# Side-chain replacements in a minibinder against a YdhG-like protein

The target was a YdhG-like domain-containing protein from the Terrabacteria group. Its binding site lay across a set of strands bearing histidine, tyrosine and methionine side chains, bordered by loops that presented a tryptophan and several basic residues.

Target sequence: MNEIDQYILQYPLELQHKLQEIRNIIKEAAPEATEKISWRMPTFYLNGNLVHFALHKAHIGFYPGAEGVEQFKHKLGDYKYSKGAIQFPLSKPLPKELITEIVKFRVVENNNK

Starting binder, 79 residues: MSELMSYEEMENEIKERIKELKEELLRVPADEIDRVADVFIAHMLWLIEDVIEDEEDREELKEILEDLAKSVVREVKRR

This is the structural model for those sequences.
């Protein structure tokens, strides 16, 4: 059982489904990335840390890093964000297309190192 | 899901995690230091909101976090 499976299993079933959903969106967008835990967060790795996600009280935190947030600020609408992170409220569907775009941007960035 | 913490418990948690951040920053390439630190800070800021209800306590703990993290980044970059 990998470390991200263990992270997800600690939560109630309905939250597990949401966490698996964002995990799967990221896997589809970055099929060559590997999974690990960093900072006690599920982390995708491809030539360095790629993106992270974590459950918070009322949202999923998505952590593409500062460039990932900056490049996509114009598409965030009402989502709360900080320098390296975006909040996806648990009360709303995950924005699959937006997450996919951000992850693919980060893949290109890491591959051009 | 996150349990509430006292101010003192969260302050101690911040200090422990700052030690972990420093250890990681010493191992990453120099061009990754800022990205890694920014992600760490972002995660910790929202953890403080999850576990601390009082807004004045939140503000103070966030300042402590940011000051300590930035100090570690400067220290690591000087090496």
């Amino acid at each position: 059982m990998n470390e991200i499976d263990q992270y997800i299993l600690q939560y109630p079933l309905e939250l597990q489904h949401k966490l698996q959903e964002i995990r799967n969106i990221i896997k589809e967008a970055a099929p060559e990335a590997t999974e690990k835990i960093s900072w006690r967060m599920p982390t995708f790795y491809l030539n360095g840390n790629l993106v992270h996600f974590a459950l918070h009280k009322a949202h999923i935190g998505f952590y593409p890093g500062a460039e990932g947030v900056e490049q996509f600020k114009h598409k965030l609408g009402d989502y709360k964000y900080s320098k390296g992170a975006i909040q996806f409220p648990l009360s709303k569907p995950l924005p699959k297309e937006l997450i996919t775009e951000i992850v693919k941007f980060r893949v290109v960035e890491n591959n051009n190192k | 899901m996150s349990e509430l913490m006292s101010y003192e418990e969260m302050e101690n948690e911040i200090k422990e995690r700052i030690k972990e951040l420093k250890e990681e920053l010493l191992r990453v390439p120099a061009d990754e230091i800022d990205r890694v630190a920014d992600v760490f800070i972002a995660h910790m800021l929202w953890l403080i909101e999850d576990v601390i209800e009082d807004e004045e306590d939140r503000e103070e703990l966030k300042e402590i976090l940011e000051d300590l993290a930035k100090s570690v980044v400067r220290e690591v970059k000087r090496r």

Two binder helices met this site. Helix 1 lay against the target loop containing Trp39 and Arg40, while helix 2 crossed target His52 and Tyr63 and reached the loop containing His56 and Lys57. All structures and outcomes were computed rather than measured, with each effect derived by comparing predicted interfaces. Each candidate was built on the incumbent, the best design up to that point.

## The target's charged rim and Trp39 loop

With R17I/E32R, the binder was predicted to bind less readily than the starting design. On helix 1, Ile17 removed a positive charge from beside target Arg40 and added packing against target Trp39. On helix 2, however, Glu32 had only grazed target Lys113, and its arginine replacement sat near both that lysine and target Arg106. Repulsion from this basic patch may have outweighed any relief at position 17. Neither replacement was kept.

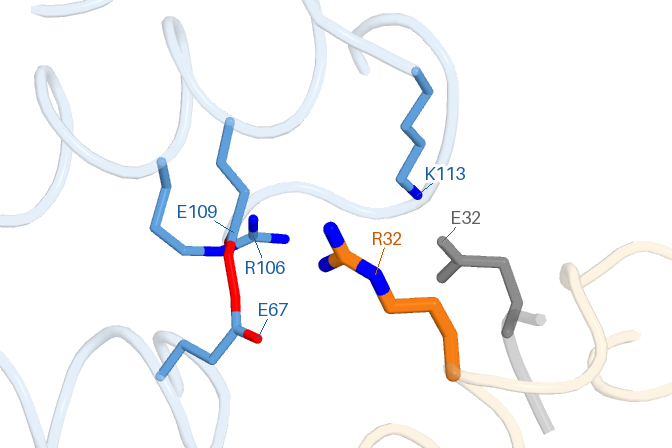
E32R is shown near target Glu67, Arg106, Glu109 and Lys113, with the old side chain gray, the new one orange and target residues blue. Here and below, any dashes link polar atoms that lie close in one sampled model; some don't hold up in repeat predictions, and the text doesn't count them.

Against the incumbent, R35D/D50Q was predicted to make a far poorer binder, and it was discarded. On helix 2, Arg35 had formed a salt bridge with target Glu67, while Asp50 had hydrogen-bonded to target His56 and the backbone of Lys57. The candidate could not be placed reliably on the target, so its new contacts were unknown. Disturbing two widely separated polar anchors was one plausible cause.

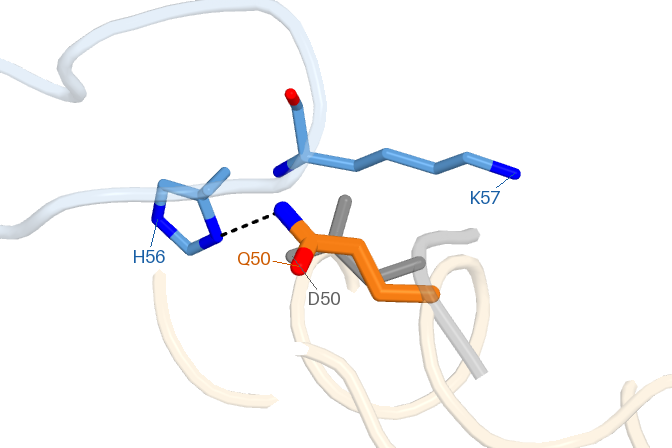
D50Q is shown beside target His56 and Lys57.

Carrying L4P/E24I, the modelled complex appeared less stable than the incumbent's. Binder position 4, in the N-terminal loop, made no lasting target contact as leucine or proline, and Ile24 on helix 1 rested against target Trp39 as Glu24 had. The contacts did not explain the decline, and the starting design remained in place.

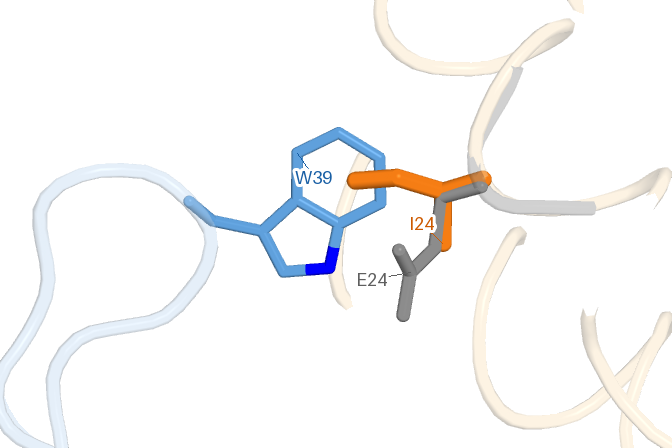
E24I is shown next to target Trp39.

The replacements R17A/V39N/L47Y gave a binder expected to engage the target far less readily, and none was retained. Binder Val39, on helix 2, had lain against the rings of target His52 and Tyr63, whereas Asn39 kept only the histidine contact. Binder Ala17 lost touch with target Arg40, and Tyr47, like the leucine before it, merely brushed target His56. A polar amide is costly to bury without hydrogen-bond partners, so Asn39 was a likely contributor.

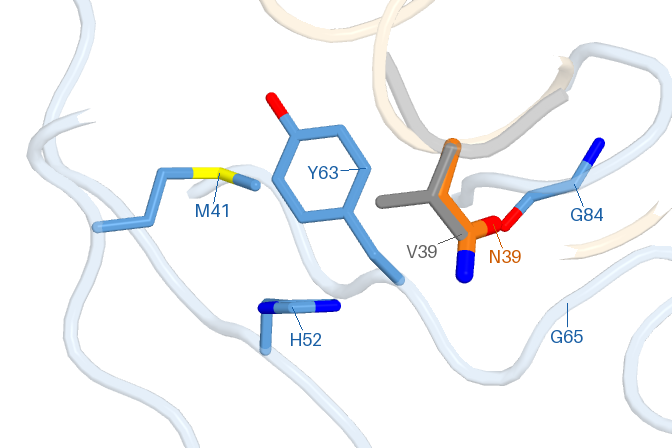
V39N is shown among target Met41, His52, Tyr63, Gly65 and Gly84.

Relative to the incumbent, L21H/D31E left a poorer predicted binder and was dropped. His21 on helix 1 preserved the leucine's contact with target Trp39, and position 31 on helix 2 had no consistent partner before or after. Elsewhere, binder His43 gained a hydrogen bond to target Tyr63, and binder Trp46 lost contact with target Gly61. The polar imidazole may have suited the tryptophan less well, although the contacts gave no clear reason.

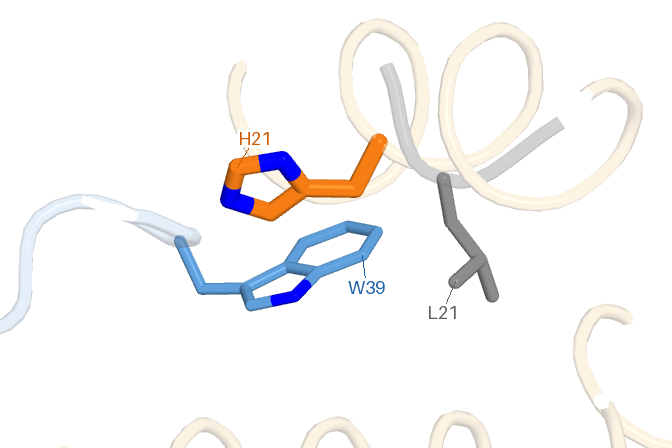
L21H is shown alongside target Trp39.

With L21V/D38P, the complex appeared less stable in the prediction, so the incumbent stood. Binder Asp38 had formed a salt bridge with target Lys83; Pro38 touched that lysine and target Ala66 but offered no charge. Proline also lacks the backbone hydrogen-bond donor that a helix uses, and may have strained helix 2. On helix 1, both position 21 and Glu24 lost their hold on target Trp39.

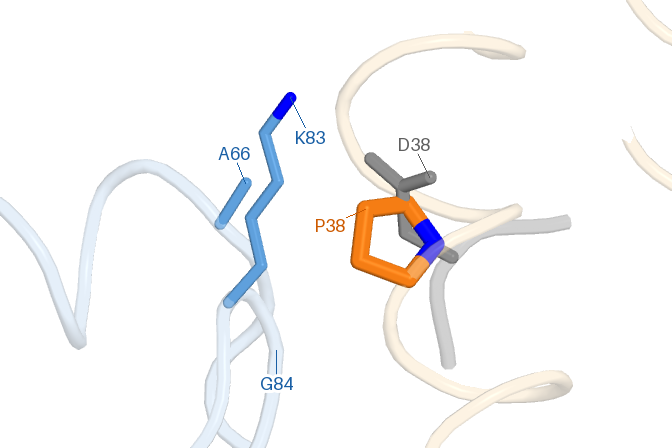
D38P is shown with target Ala66, Lys83 and Gly84.

Bearing E3K/L21A/V39I, the binder was predicted to bind about as readily as before. Binder Ile39 kept the valine's contacts with target His52 and Tyr63 and also reached Gly65. Binder Ala21 still met target Trp39 despite its smaller size, and loop position 3 remained without a regular partner. These nonpolar exchanges seemed to be tolerated, but the candidate did not displace the incumbent.

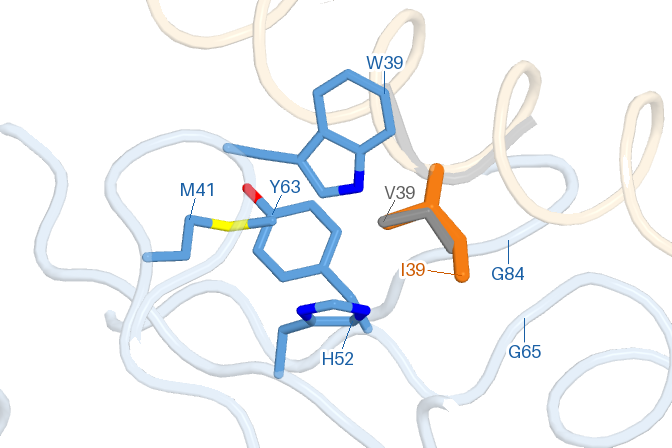
V39I is shown among target Trp39, Met41, His52, Tyr63 and Gly65.

## The target's His56 loop and Lys113 flank

Compared with the incumbent, E11K/E32D/W46S was predicted to yield a better binder. Binder Asp32 formed a salt bridge with target Lys113, which Glu32 had scarcely reached. Farther along helix 2, Trp46 had spread over a target surface including His56, His59, Tyr63, Ala85 and Gln87, whereas Ser46 touched only His56. Position 11 on helix 1 made no persistent target contact in either form. The salt bridge may have driven the gain, or the bulky tryptophan may have fitted awkwardly; the two could not be separated. All three replacements were carried forward.

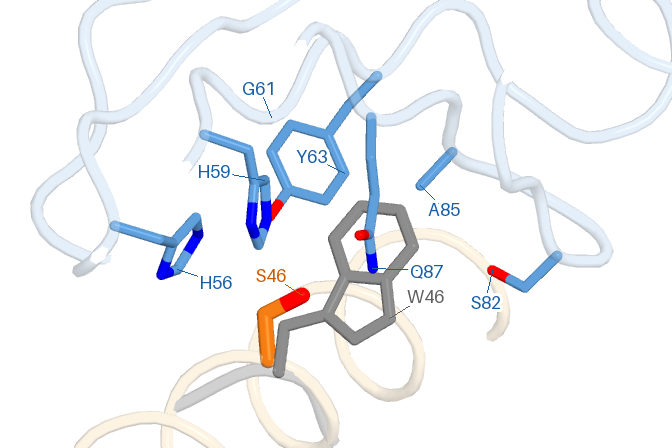
W46S is shown against target His56, His59, Tyr63, Ala85 and Gln87.

Carrying S2W/R17D/D50N, the computed complex appeared far less stable than that of the new incumbent, and the candidate was rejected. Binder Trp2 lay along target Leu55, His56 and Lys57, where serine had only skimmed Lys57. Binder Asp17 and Glu13 formed salt bridges with target Arg40, while binder Glu20 lost its own. Binder Asn50 kept the hydrogen bond to target His56 but gave up both the negative charge and the bond to the Lys57 backbone. That loss may have mattered, and the added contacts did not translate into a better prediction.

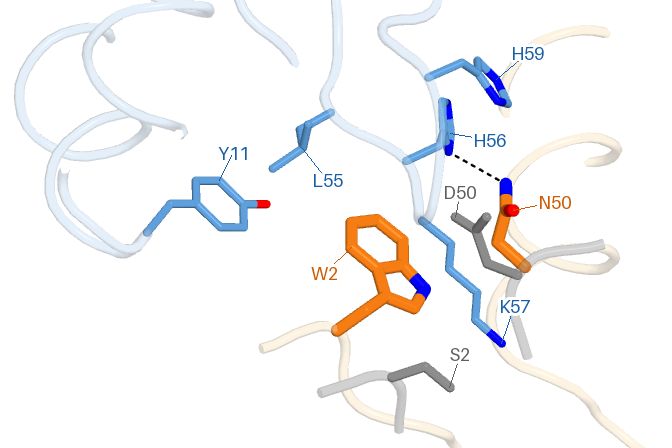
D50N and S2W are shown near target Tyr11, Leu55, His56, Lys57 and His59.

After S2D/D32I/D38A, the binder was expected to bind far less readily, and the incumbent was retained. Two of the replacements removed the helix 2 carboxylates that had paired with target Lys113 and Lys83, and the other put an acid in the N-terminal loop. No dependable bound arrangement emerged, so a role for the lost salt bridges could be inferred only from the incumbent's structure.

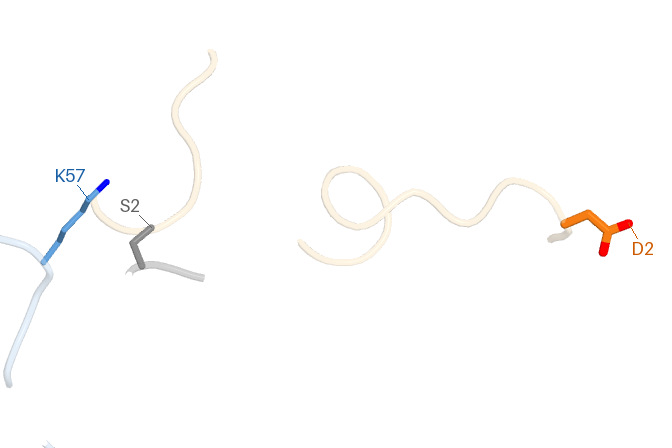
S2D is shown near target Lys57, with the candidate laid onto the earlier design's pose.

Against the incumbent, R17F/L47D/D50S was predicted to leave a poorer binder and was set aside. Binder Phe17 lay against target Trp39 as well as Arg40, and the salt bridge to Arg40 passed from binder Glu20 to Glu13. On helix 2, Ser50 kept only the hydrogen bond to the backbone of target Lys57, while Asp47 took up a bond to target His56. Dividing these bonds between two residues may have been an inadequate substitute for Asp50, which had also packed against that loop.

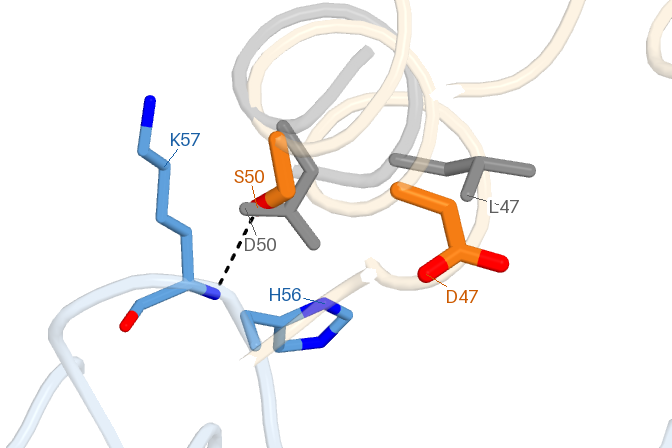
D50S and L47D are shown beside target His56 and Lys57.

## The central face of binder helix 2

With V36E/V39I/S46Y, the modelled complex appeared more stable than the incumbent's. Binder Val36 had simply leaned on target Trp39, whereas Glu36 packed against and hydrogen-bonded to both Trp39 and Asn49, whose side chains offer donors suited to a carboxylate. Binder Ile39 again reached target Gly65. Binder Tyr46 recovered much of the surface that serine had vacated, adding target His59, Tyr63, Ala85 and Gln87. On helix 1, Glu13 paired with target Arg40 and Leu25 met target Trp39. Since V39I had earlier been part of a neutral candidate, positions 36 and 46 were the likelier contributors, though neither was isolated. This candidate became the incumbent.

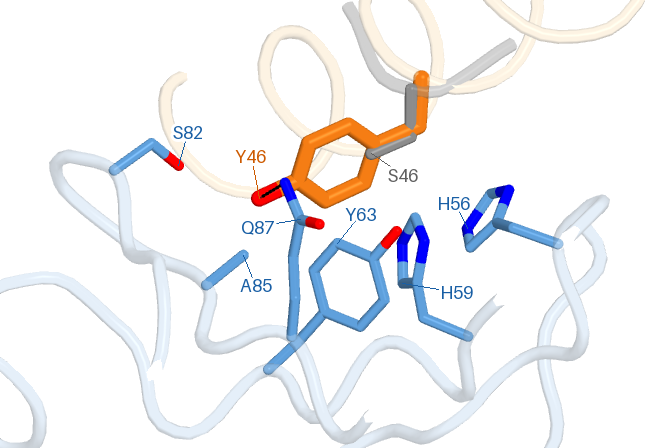
S46Y is shown against target His56, His59, Tyr63, Ala85 and Gln87.

The binder bearing M1V/E24Y/H43V was predicted to engage the target far less readily and was not kept. On helix 2, Val43 still touched target Met41 and Tyr63 but could not reproduce the histidine's hydrogen bond to the backbone of target Trp39. Binder Tyr24 gained a bond to target Asn49, yet binder Leu25 and Glu36 stopped packing against Trp39, and binder Glu13 lost its salt bridge. Binder Val1 also gave up the methionine's contact with target Leu15. Most of these changes pointed to a loosened grip on the tryptophan's loop.

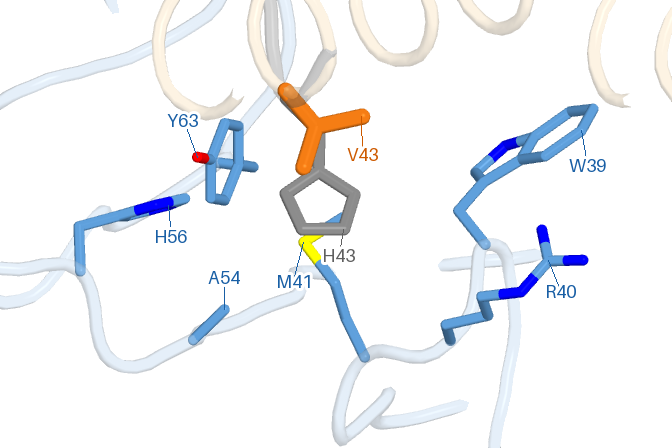
H43V is shown among target Trp39, Arg40, Met41, Ala54, His56 and Tyr63.

Set against the incumbent, E36V/Y46L/D50E produced a far poorer predicted binder and was discarded. Returning binder position 36 to valine removed the hydrogen bonds to target Trp39 and Asn49, and binder Leu21 and Leu25 also lost contact with Trp39. Binder Leu46 covered only Tyr63 and Gln87 of the target surface that tyrosine had occupied. Binder Glu50 preserved the aspartate's contacts, which suggested that the other replacements were more costly, without excluding a penalty for its extra length.

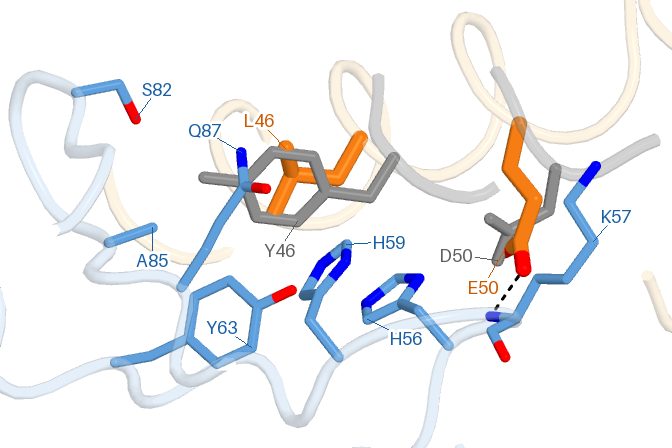
Y46L and D50E are shown with target His56, Lys57, His59, Tyr63, Ala85 and Gln87.

## The binder's loops and the surroundings of target Trp39

Carrying V28M/L47I, the complex was predicted to be more stable than the incumbent's. Val28, in the loop between the binder helices, had made no sustained target contact, but the longer, flexible methionine reached target Trp39. Binder Glu36 also gained a hydrogen bond to target His52. Binder Ile47 remained as marginal to target His56 as leucine had been, so fuller enclosure of the tryptophan was the more plausible explanation. Both replacements were carried forward.

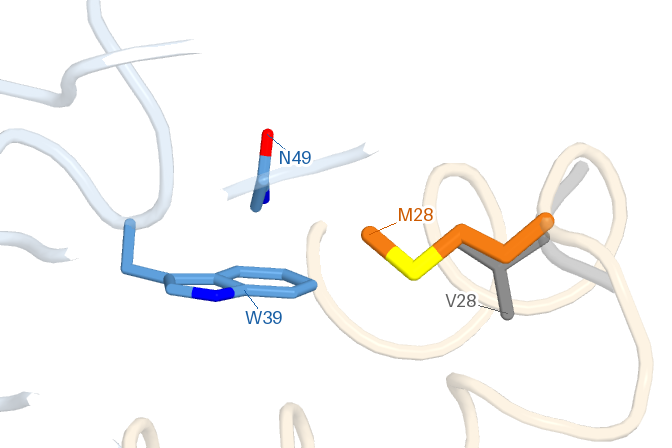
V28M is shown near target Trp39 and Asn49.

With M1E/E36W, the binder was expected to bind far less readily, and the incumbent stayed. Binder Trp36 pressed against target Ser38, Trp39, Asn49 and His52 but made none of the glutamate's hydrogen bonds. The bonds from binder His43 to the target Trp39 backbone and from binder Tyr46 to target Gln87 also disappeared, and binder Glu1 lost the methionine's contact with target Lys57. The large ring probably disrupted a polar network that packing alone could not replace.

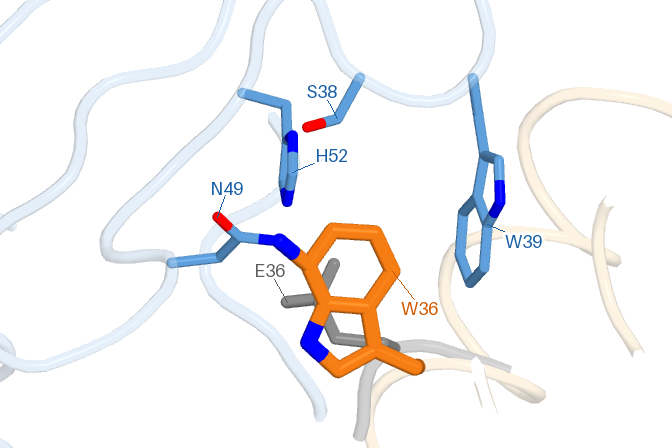
E36W is shown among target Ser38, Trp39, Asn49 and His52.

Against the incumbent, M1G/L21A was predicted to leave binding essentially unchanged, and it was not adopted. Binder Gly1 gave up the contact with target Lys57 and only grazed target Tyr11. Binder Ala21 again stayed against target Trp39, while binder Arg17 and Glu24 gained hydrogen bonds to that residue's backbone, and Glu24 another to target Ser38. These bonds may have offset the loss of side-chain bulk.

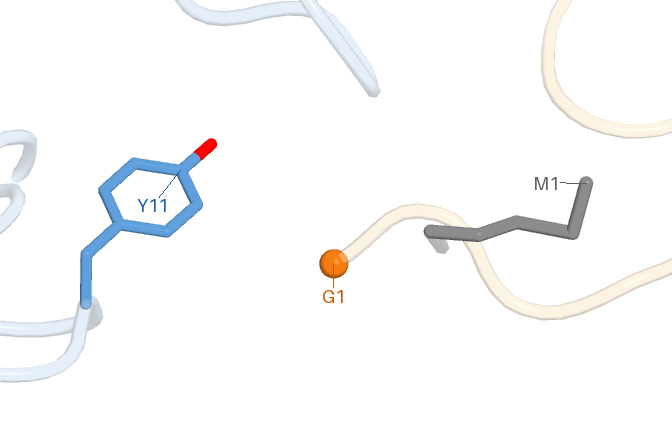
M1G is shown near target Tyr11, with the old binder laid onto the new pose.

## The interface as a whole

The best design overall carried E11K/V28M/E32D/V36E/V39I/W46Y/L47I relative to the start. It was predicted to be a far better binder than the starting design, and its interface was modelled with confidence.

Final binder sequence: MSELMSYEEMKNEIKERIKELKEELLRMPADDIDREADIFIAHMLYIIEDVIEDEEDREELKEILEDLAKSVVREVKRR

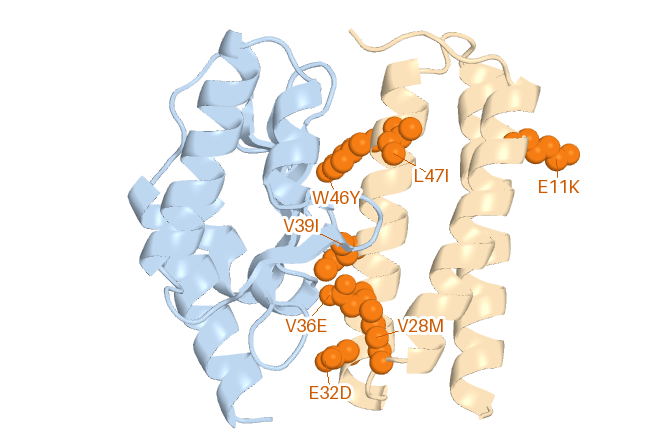
The whole final complex is shown with the target pale blue, the binder pale orange and the side chains that differ from the start as orange spheres.

Because every candidate combined replacements, the preferences of individual positions remained inferences. The predictions favored a largely nonpolar enclosure for target Trp39, supplied by binder Leu21, Leu25, Met28 and Phe40, with alanine tolerated at position 21. Beside it they favored hydrogen-bonding side chains: binder Glu36 for target Trp39, Asn49 and His52, and binder His43 for the Trp39 backbone. Over the target's strands, they favored isoleucine or valine at binder position 39 and tyrosine at 46, although serine there had also been part of an improvement.

Around the rim, the predictions favored acidic binder residues facing the target's basic ones: Asp32 toward Lys113, Asp38 toward Lys83, Glu13 and Glu20 toward Arg40, and Asp50 at the loop containing His56 and Lys57. They disfavored binders with arginine at position 32, proline at 38, asparagine at 39, or a hydrophobic residue in place of Glu36 or His43. Every candidate that replaced binder Asp50 or Arg17 also fared worse, even though Arg17 lay beside a like charge. Above all, the predictions favored adding packing where it left the central hydrogen bonds and acidic anchors intact.